Interviewer: A tyrosine sits in a loop of our target, the competence protein ComJ from Stenotrophomonas, and a 68-residue minibinder is modelled against it. Here are the sequences.

Target: MSIVEMNIHISYAQLCVFSSNLDHPFNQWSERHVSQGFSWRDCSVSFRTLLEEGRCVVRAYVDEPIPSLGVDVVRAFKVPFVTTDGHIEIGSVIDTVPLQLAPGDYVLQVELLWASPDIQQANVRLNKGAGQLDILRADGSIERDGALDAVAVAAL

Starting binder: MTLEELKEEVERLLAEGRFKEAYEVLVEAAKENPEVARFVAKIGGAVGLVPVEKLRRDFREFFREILQ

Computed backbone of the complex, before any changes:
Amino acid sequence: MSIVEMNIHISYAQLCVFSSNLDHPFNQWSERHVSQGFSWRDCSVSFRTLLEEGRCVVRAYVDEPIPSLGVDVVRAFKVPFVTTDGHIEIGSVIDTVPLQLAPGDYVLQVELLWASPDIQQANVRLNKGAGQLDILRADGSIERDGALDAVAVAAL
Amino acid sequence: MTLEELKEEVERLLAEGRFKEAYEVLVEAAKENPEVARFVAKIGGAVGLVPVEKLRRDFREFFREILQ
């Protein structure tokens, strides 16, 4: 049970969560990944952020109770996430912060919102358990209708 | 391939709108060139997501820096 706050500079329009032990931790983006708002595989996921570049305050919640989504949340997603050794990274494609978890299967819930007009906030909630891909809240840039693409190919 | 030859091939592919192929050419070159490897690691997850014009500018800037 812990809450960790990080300051991340977003570049290339994405926030990434991945296992530290991956040789190629980032994912290719298909048109469907872009429209659904994320590109996911079991040890690595990236989420389209509200800004292409800029400051983001990340709050990581590890095994904390998950409240109902606040009205200020702009986008929210839920995906399974697996870590075999508990070492994960959160950040942009080259600016990441490590986080230590107990190894295992997690449900990752990401909530994107504005901390201020020029600063994004991302709540990154990691809870032991199983789950499925889901779009919990979509703005106008995210297409909720249709099947979710659950297959990302590693970017080399 | 020399860095000049690499630049020419990547710029040709970018001009043709073939950004995934340009990225793949850079991935192959990265095996023998650490500066290319650092660039590839930076932009590998951006192909398909960010505007094509931004990627074109970033590729151009990369070659400007390493050929000086």

How does the binder meet that tyrosine?

Designer: It surrounds the target's Tyr12 with Lys42 and Ile43 from helix 3, Ala46 and Val50 from the following loop, and Lys54, Leu55 and Asp58 from helix 4. The same binder loop reaches the target's Gln14 and Trp29. Every structure and outcome here is computed, and none is measured.

Interviewer: What does K20N+A41R do?

Designer: It is predicted to strengthen binding and becomes the current lead. In helix 3, the binder's Ala41 only grazes the target's Phe26, whereas arginine reaches far enough to hydrogen-bond to the backbone of Asp23 and lie against Pro25. Position 20 makes no lasting target contact either way, so the arginine is the likelier cause, though it isn't tested alone.

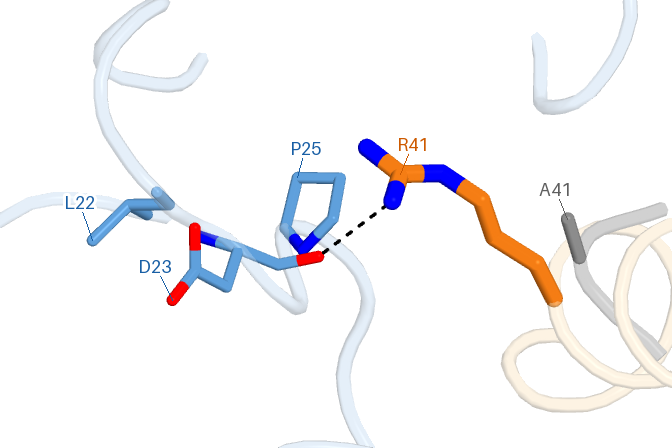
A41R near the target's Leu22, Asp23 and Pro25, with the old side chain gray, the new one orange and target residues blue. Dashes in these pictures mark polar contacts in a single prediction; only those that persist from model to model count as bonds in the text.

Interviewer: And Y23R+G45M on top of that?

Designer: Predicted binding is sharply reduced, and no reliable complex emerges. In the current lead, Tyr23 in helix 2 hydrogen-bonds to the backbone of the target's Leu156, while the loop's Gly45 uses its backbone to bond with the target's Gln14 and Trp29. Methionine may crowd that close approach, but losing the tyrosine could also matter.

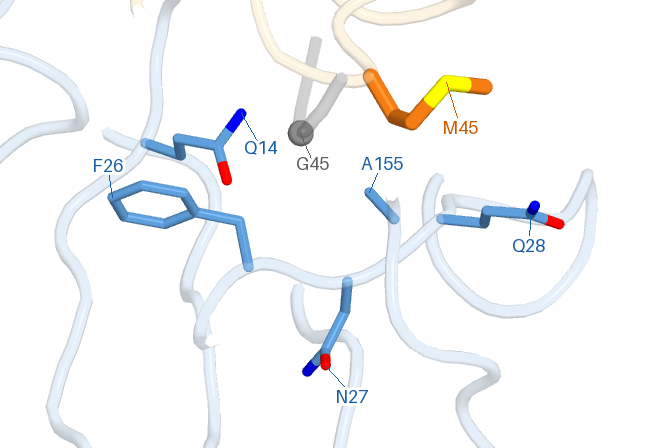
G45M among the target's Gln14, Phe26, Asn27, Gln28 and Ala155.

Interviewer: How about A46V+K54P?

Designer: That design underperforms badly in silico, with no trustworthy placement. The binder's Ala46 and Lys54 both rest against the target's Tyr12, and the lysine forms a salt bridge with its Glu53. Branched valine may not fit, while proline removes the charge and could distort helix 4.

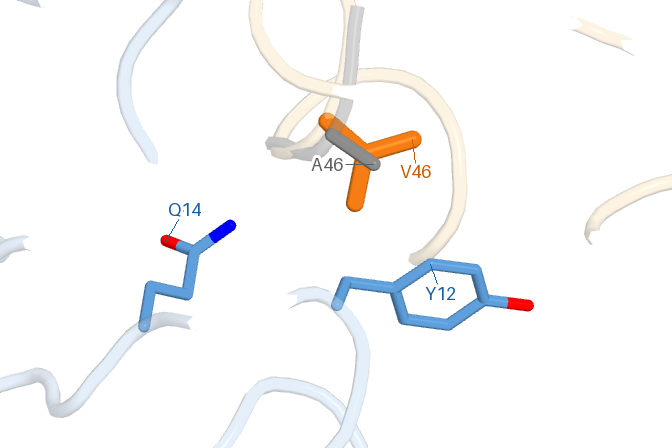
A46V beside the target's Tyr12 and Gln14.

Interviewer: What happens with G48A+L49K?

Designer: It is predicted to bind far more weakly, and its position on the target is uncertain. In the binder loop, Gly48 brushes the target's Trp29 and Val34, and Leu49 nestles among Ala13, Gln14, Trp29 and Arg48. Lysine would bring a positive charge into a partly nonpolar patch beside an arginine, and alanine might restrict the loop.

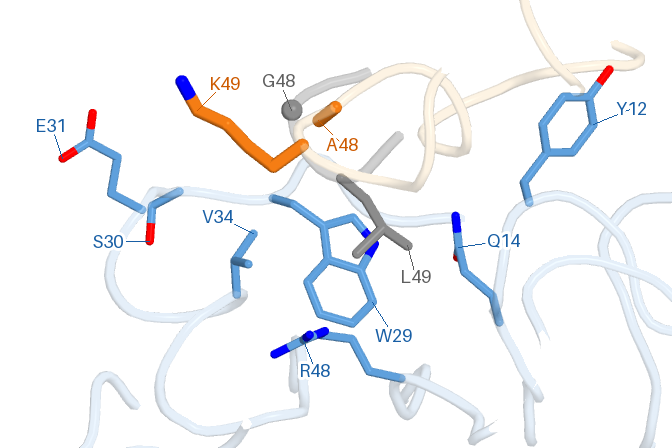
G48A+L49K with the target's Tyr12, Gln14, Trp29, Val34 and Arg48.

Interviewer: And A46G by itself?

Designer: This edit is predicted to boost binding greatly, so it joins the current lead. Alanine presses on the target's Tyr12, while glycine only skims Tyr12 and Gln14. The binder's Gly45 gives up its backbone bonds to the target's Gln14 and Trp29, and Gly44 bonds to Gln14 instead. The binder's Leu49 gains contact with the target's Val34, and Pro51 with Glu52. I infer that removing the methyl lets the loop settle more comfortably.

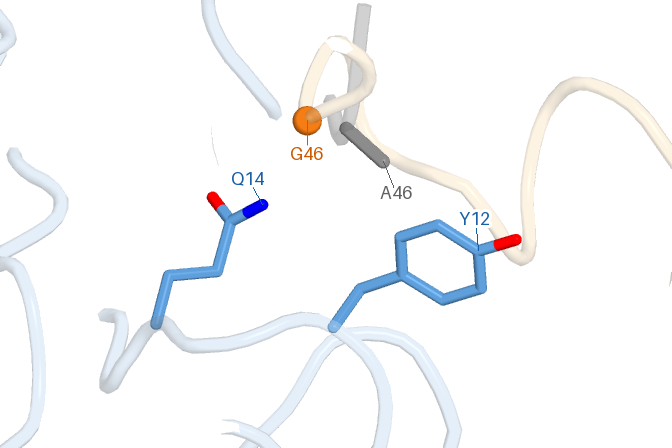
A46G next to the target's Tyr12 and Gln14.

Interviewer: What about N33D?

Designer: Predicted binding is essentially unchanged, and the current lead stands. Neither asparagine nor aspartate at this binder loop position holds a contact with the target.

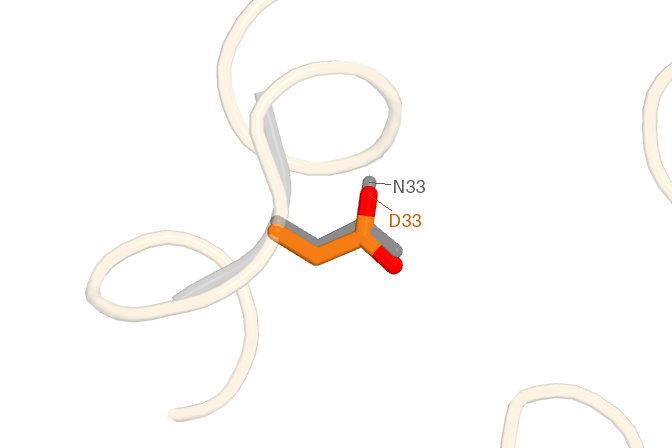
N33D, with no target residue near enough to draw.

Interviewer: And combined as E32S+N33D?

Designer: It performs about the same as the current lead in silico and isn't kept. The binder's position 32, in helix 2, also stays clear of the target, which probably explains the tolerance.

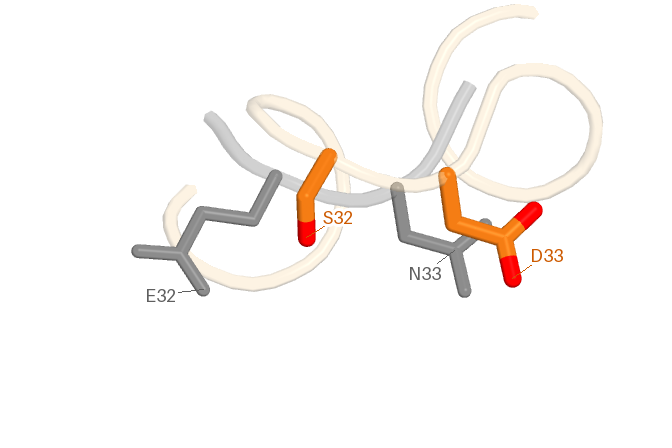
E32S+N33D, with no target residue close enough to show.

Interviewer: How does K42F+D58L fare?

Designer: It is predicted to weaken binding severely, leaving no credible arrangement of the pair. The binder's Lys42 lies along the target's Ile94, and Asp58 both touches and hydrogen-bonds to Tyr12. Leucine cannot make that bond, and a rigid phenyl ring may fit worse than a flexible lysine. Either could be responsible.

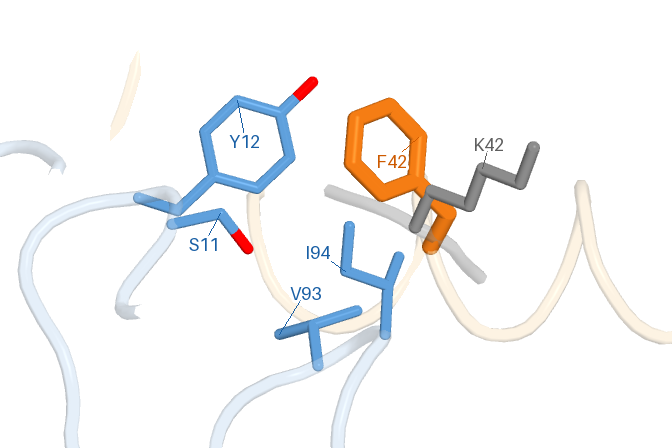
K42F near the target's Ser11, Tyr12, Val93 and Ile94.

Interviewer: What does K54N do?

Designer: Predicted binding is reduced. The binder's Lys54 hydrogen-bonds to the backbone of the target's Ser11, leans on Tyr12 and Glu53, and pairs with Glu53's charge. The shorter, neutral asparagine trades all that for a hydrogen bond to Glu52. Contacts shift elsewhere too, with the binder's Arg41 and Gly44 losing their hydrogen bonds.

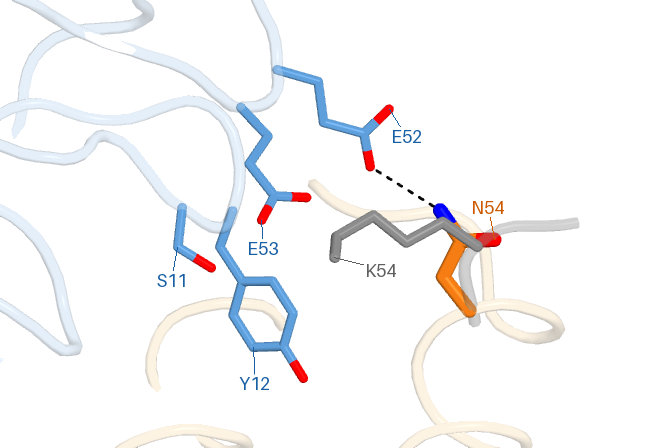
K54N with the target's Ser11, Tyr12, Glu52 and Glu53.

Interviewer: And K54E?

Designer: It also underperforms in silico. Glutamate loses the lysine's contacts and puts a negative charge close to the target's Glu52, and the bonds from the binder's Arg41 and Gly44 go again. Since neutral asparagine also falls short, repulsion is unlikely to be the whole story. The site seems to favor lysine's reach and positive charge.

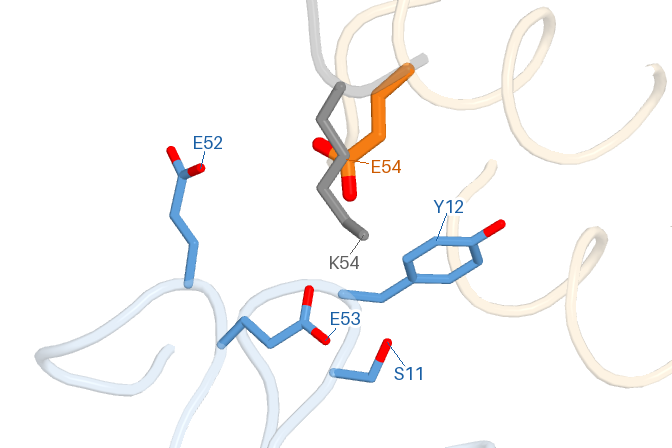
K54E with the target's Ser11, Tyr12, Glu52 and Glu53.

Interviewer: What about R41N+L49R+R57Y?

Designer: This design is predicted to diminish binding drastically, and it has no dependable docked structure. Asparagine is probably too short to copy the binder's Arg41 at the target's Asp23, Pro25 and Phe26. Replacing the binder's Leu49 again brings a positive charge toward the target's Trp29 and Arg48. Arg57, in helix 4, only brushes the target's Glu53, but I can't separate the effects.

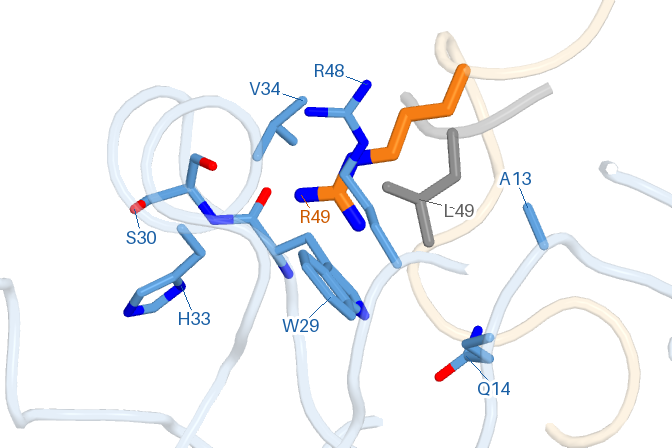
L49R laid onto the earlier design's pose, near the target's Ala13, Gln14, Trp29, Val34 and Arg48.

Interviewer: And V27F+I43P?

Designer: Predicted binding is greatly reduced, with no convincing complex. The binder's Val27, in helix 2, touches the target's Leu156, and Ile43 touches Tyr12. Phenylalanine may be too large for the first spot, while proline could disturb helix 3 and remove useful nonpolar contact.

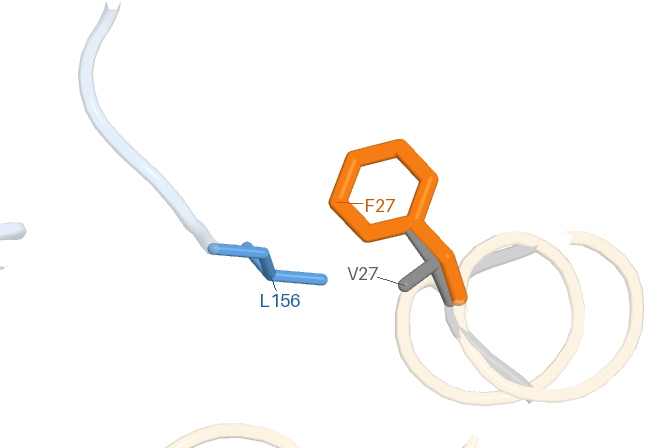
V27F laid onto the earlier design's pose, beside the target's Leu156.

Interviewer: How does G44S compare?

Designer: It is predicted to bind more weakly. Serine touches the target's Ala155, but glycine's backbone bond to Gln14 disappears. The binder's Gly45 takes over that bond and Tyr23 bonds to the target's Leu156 backbone, while Arg41 loses hold of the target's Asp23 and Phe26. Even a small side chain here appears to shift the binder.

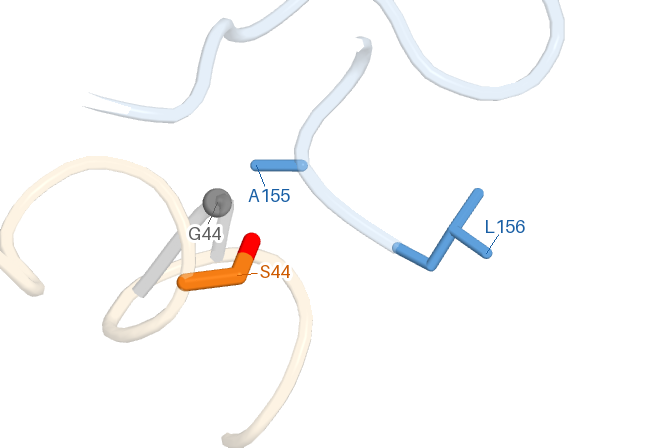
G44S near the target's Ala155 and Leu156, with the old binder laid onto the new pose.

Interviewer: What comes of N20K+K42R+F63M?

Designer: It outperforms the current lead in silico and replaces it. Position 20 returns to lysine, and neither it nor position 63 in helix 4 keeps a target contact. Arg42 rests on the target's Ile94 just as lysine does. The binder's Leu49 and Leu55 actually loosen from the target's Ala13 and Tyr12, respectively. The contacts don't explain the gain, and no single edit can take the credit.

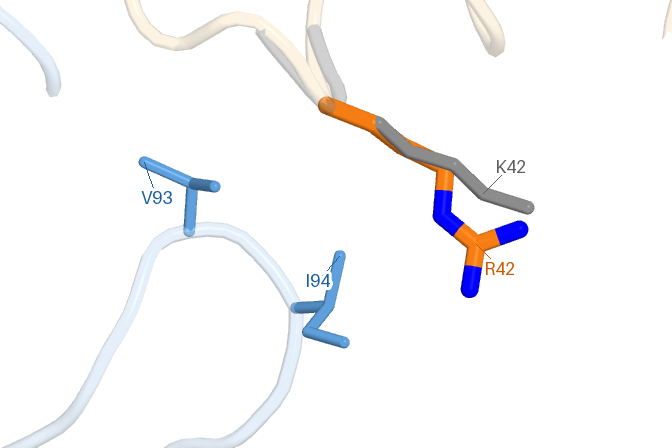
K42R beside the target's Val93 and Ile94.

Interviewer: And A29F?

Designer: That edit is predicted to weaken binding. This helix 2 position has no stable target contact before or after, though the binder's Lys54 loses some contact with the target's Glu53. The large ring might disturb the binder's own packing, but the contacts leave the cause unclear.

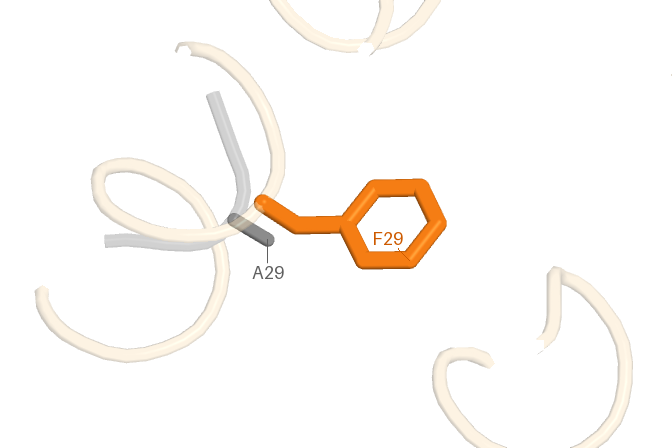
A29F, with no target residue within drawing range.

Interviewer: What does R41E+P51T+L55K give?

Designer: Predicted binding is reduced. Glutamate lacks the arginine's bond to the target's Asp23 backbone and only skims Phe26, Val93 and Leu156. The binder's Thr51 keeps proline's contact with the target's Glu52 and adds hydrogen bonding, while Lys55 loses leucine's faint touch on Tyr12. Losing Arg41 plausibly outweighs the gains, although the edits aren't isolated.

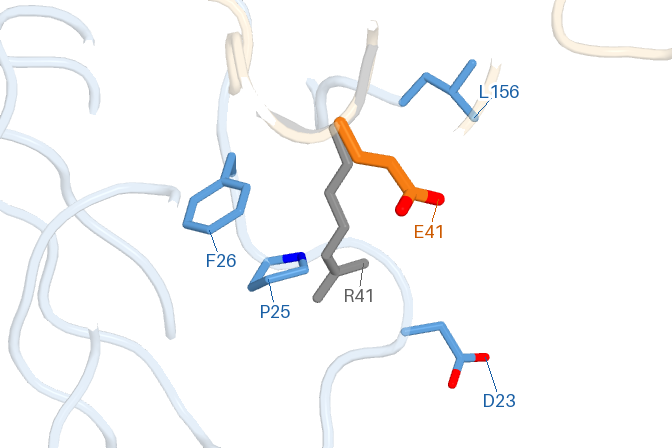
R41E near the target's Asp23, Pro25, Phe26 and Leu156.

Interviewer: How about G44L?

Designer: It underperforms heavily in silico, and the binder finds no reliable position. Its Gly44 sits close enough to the target's Gln14 for a backbone hydrogen bond. With serine already unfavorable and leucine much more so, I infer there is little room for a side chain, or that the loop needs a shape glycine adopts easily.

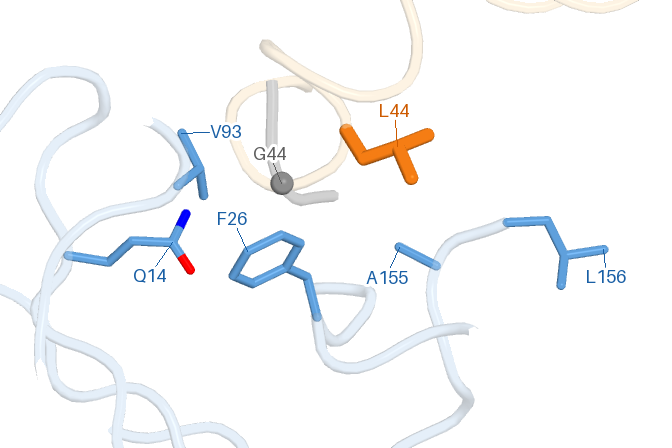
G44L among the target's Gln14, Phe26, Val93, Ala155 and Leu156.

Interviewer: And V40T+R42W+D58N?

Designer: It is predicted to diminish binding markedly, with no believable complex. The binder's Val40, in helix 3, lightly touches the target's Leu156, and threonine makes that spot more polar. Tryptophan puts a bulky ring by the target's Ile94, and asparagine removes the charge from Tyr12's hydrogen-bond partner. As with K42F+D58L, positions 42 and 58 change together, so neither can be singled out.

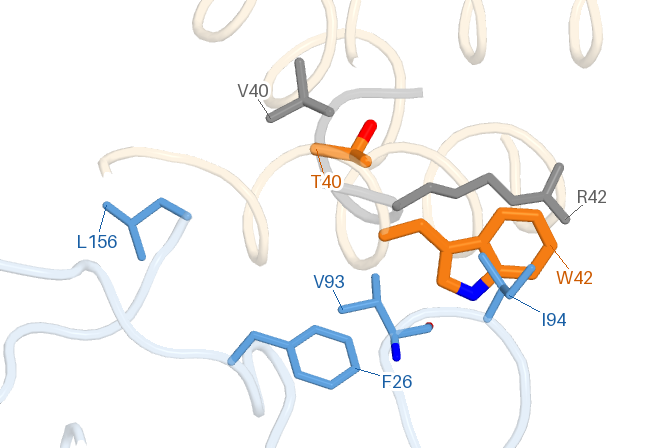
R42W and V40T near the target's Phe26, Val93, Ile94 and Leu156.

Interviewer: Which design comes out best overall?

Designer: The one carrying A41R+K42R+A46G+F63M. It is predicted to bind far more tightly than the start, with a confidently modelled interface.

Its sequence is: MTLEELKEEVERLLAEGRFKEAYEVLVEAAKENPEVARFVRRIGGGVGLVPVEKLRRDFREFMREILQ

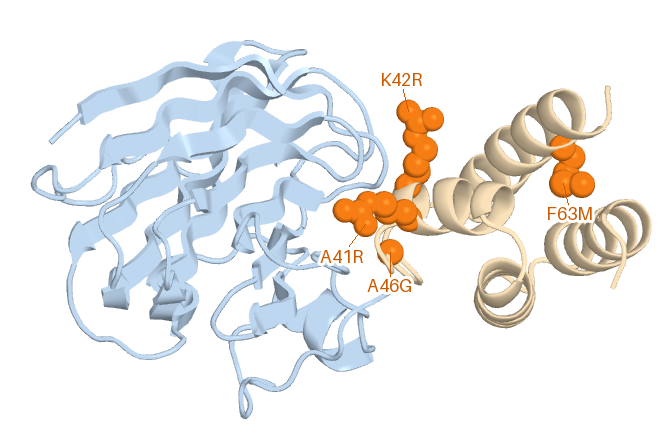
The final complex, with the target pale blue, the binder pale orange and side chains that differ from the start as orange spheres.

Interviewer: So what does this target want from a binder?

Designer: The predictions favor enclosing the target's Tyr12 with nonpolar Ile43 and Val50, a hydrogen-bonding Asp58 and a long, positive Lys54 that also reaches the target's Ser11 and Glu53. They favor glycine at binder positions 44 and 46, apparently so the loop can approach the target's Gln14, and a nonpolar Leu49 against the target's Trp29 and Val34. Around the edges, the best design sets Arg41 by the target's Asp23, Pro25 and Phe26, Arg42 on Ile94, Pro51 on Glu52 and Val27 on Leu156.

The clearest things to avoid are a side chain at binder position 44, a shorter neutral or acidic residue at 54, and a bulky ring at 29. Combined edits also cast suspicion on added bulk in the glycine-rich loop, positive charge at 49, aromatics at 42, prolines in the contacting helices, and replacing Arg41 or Asp58. The edits at 32 and 33, away from the target, leave predicted binding much the same.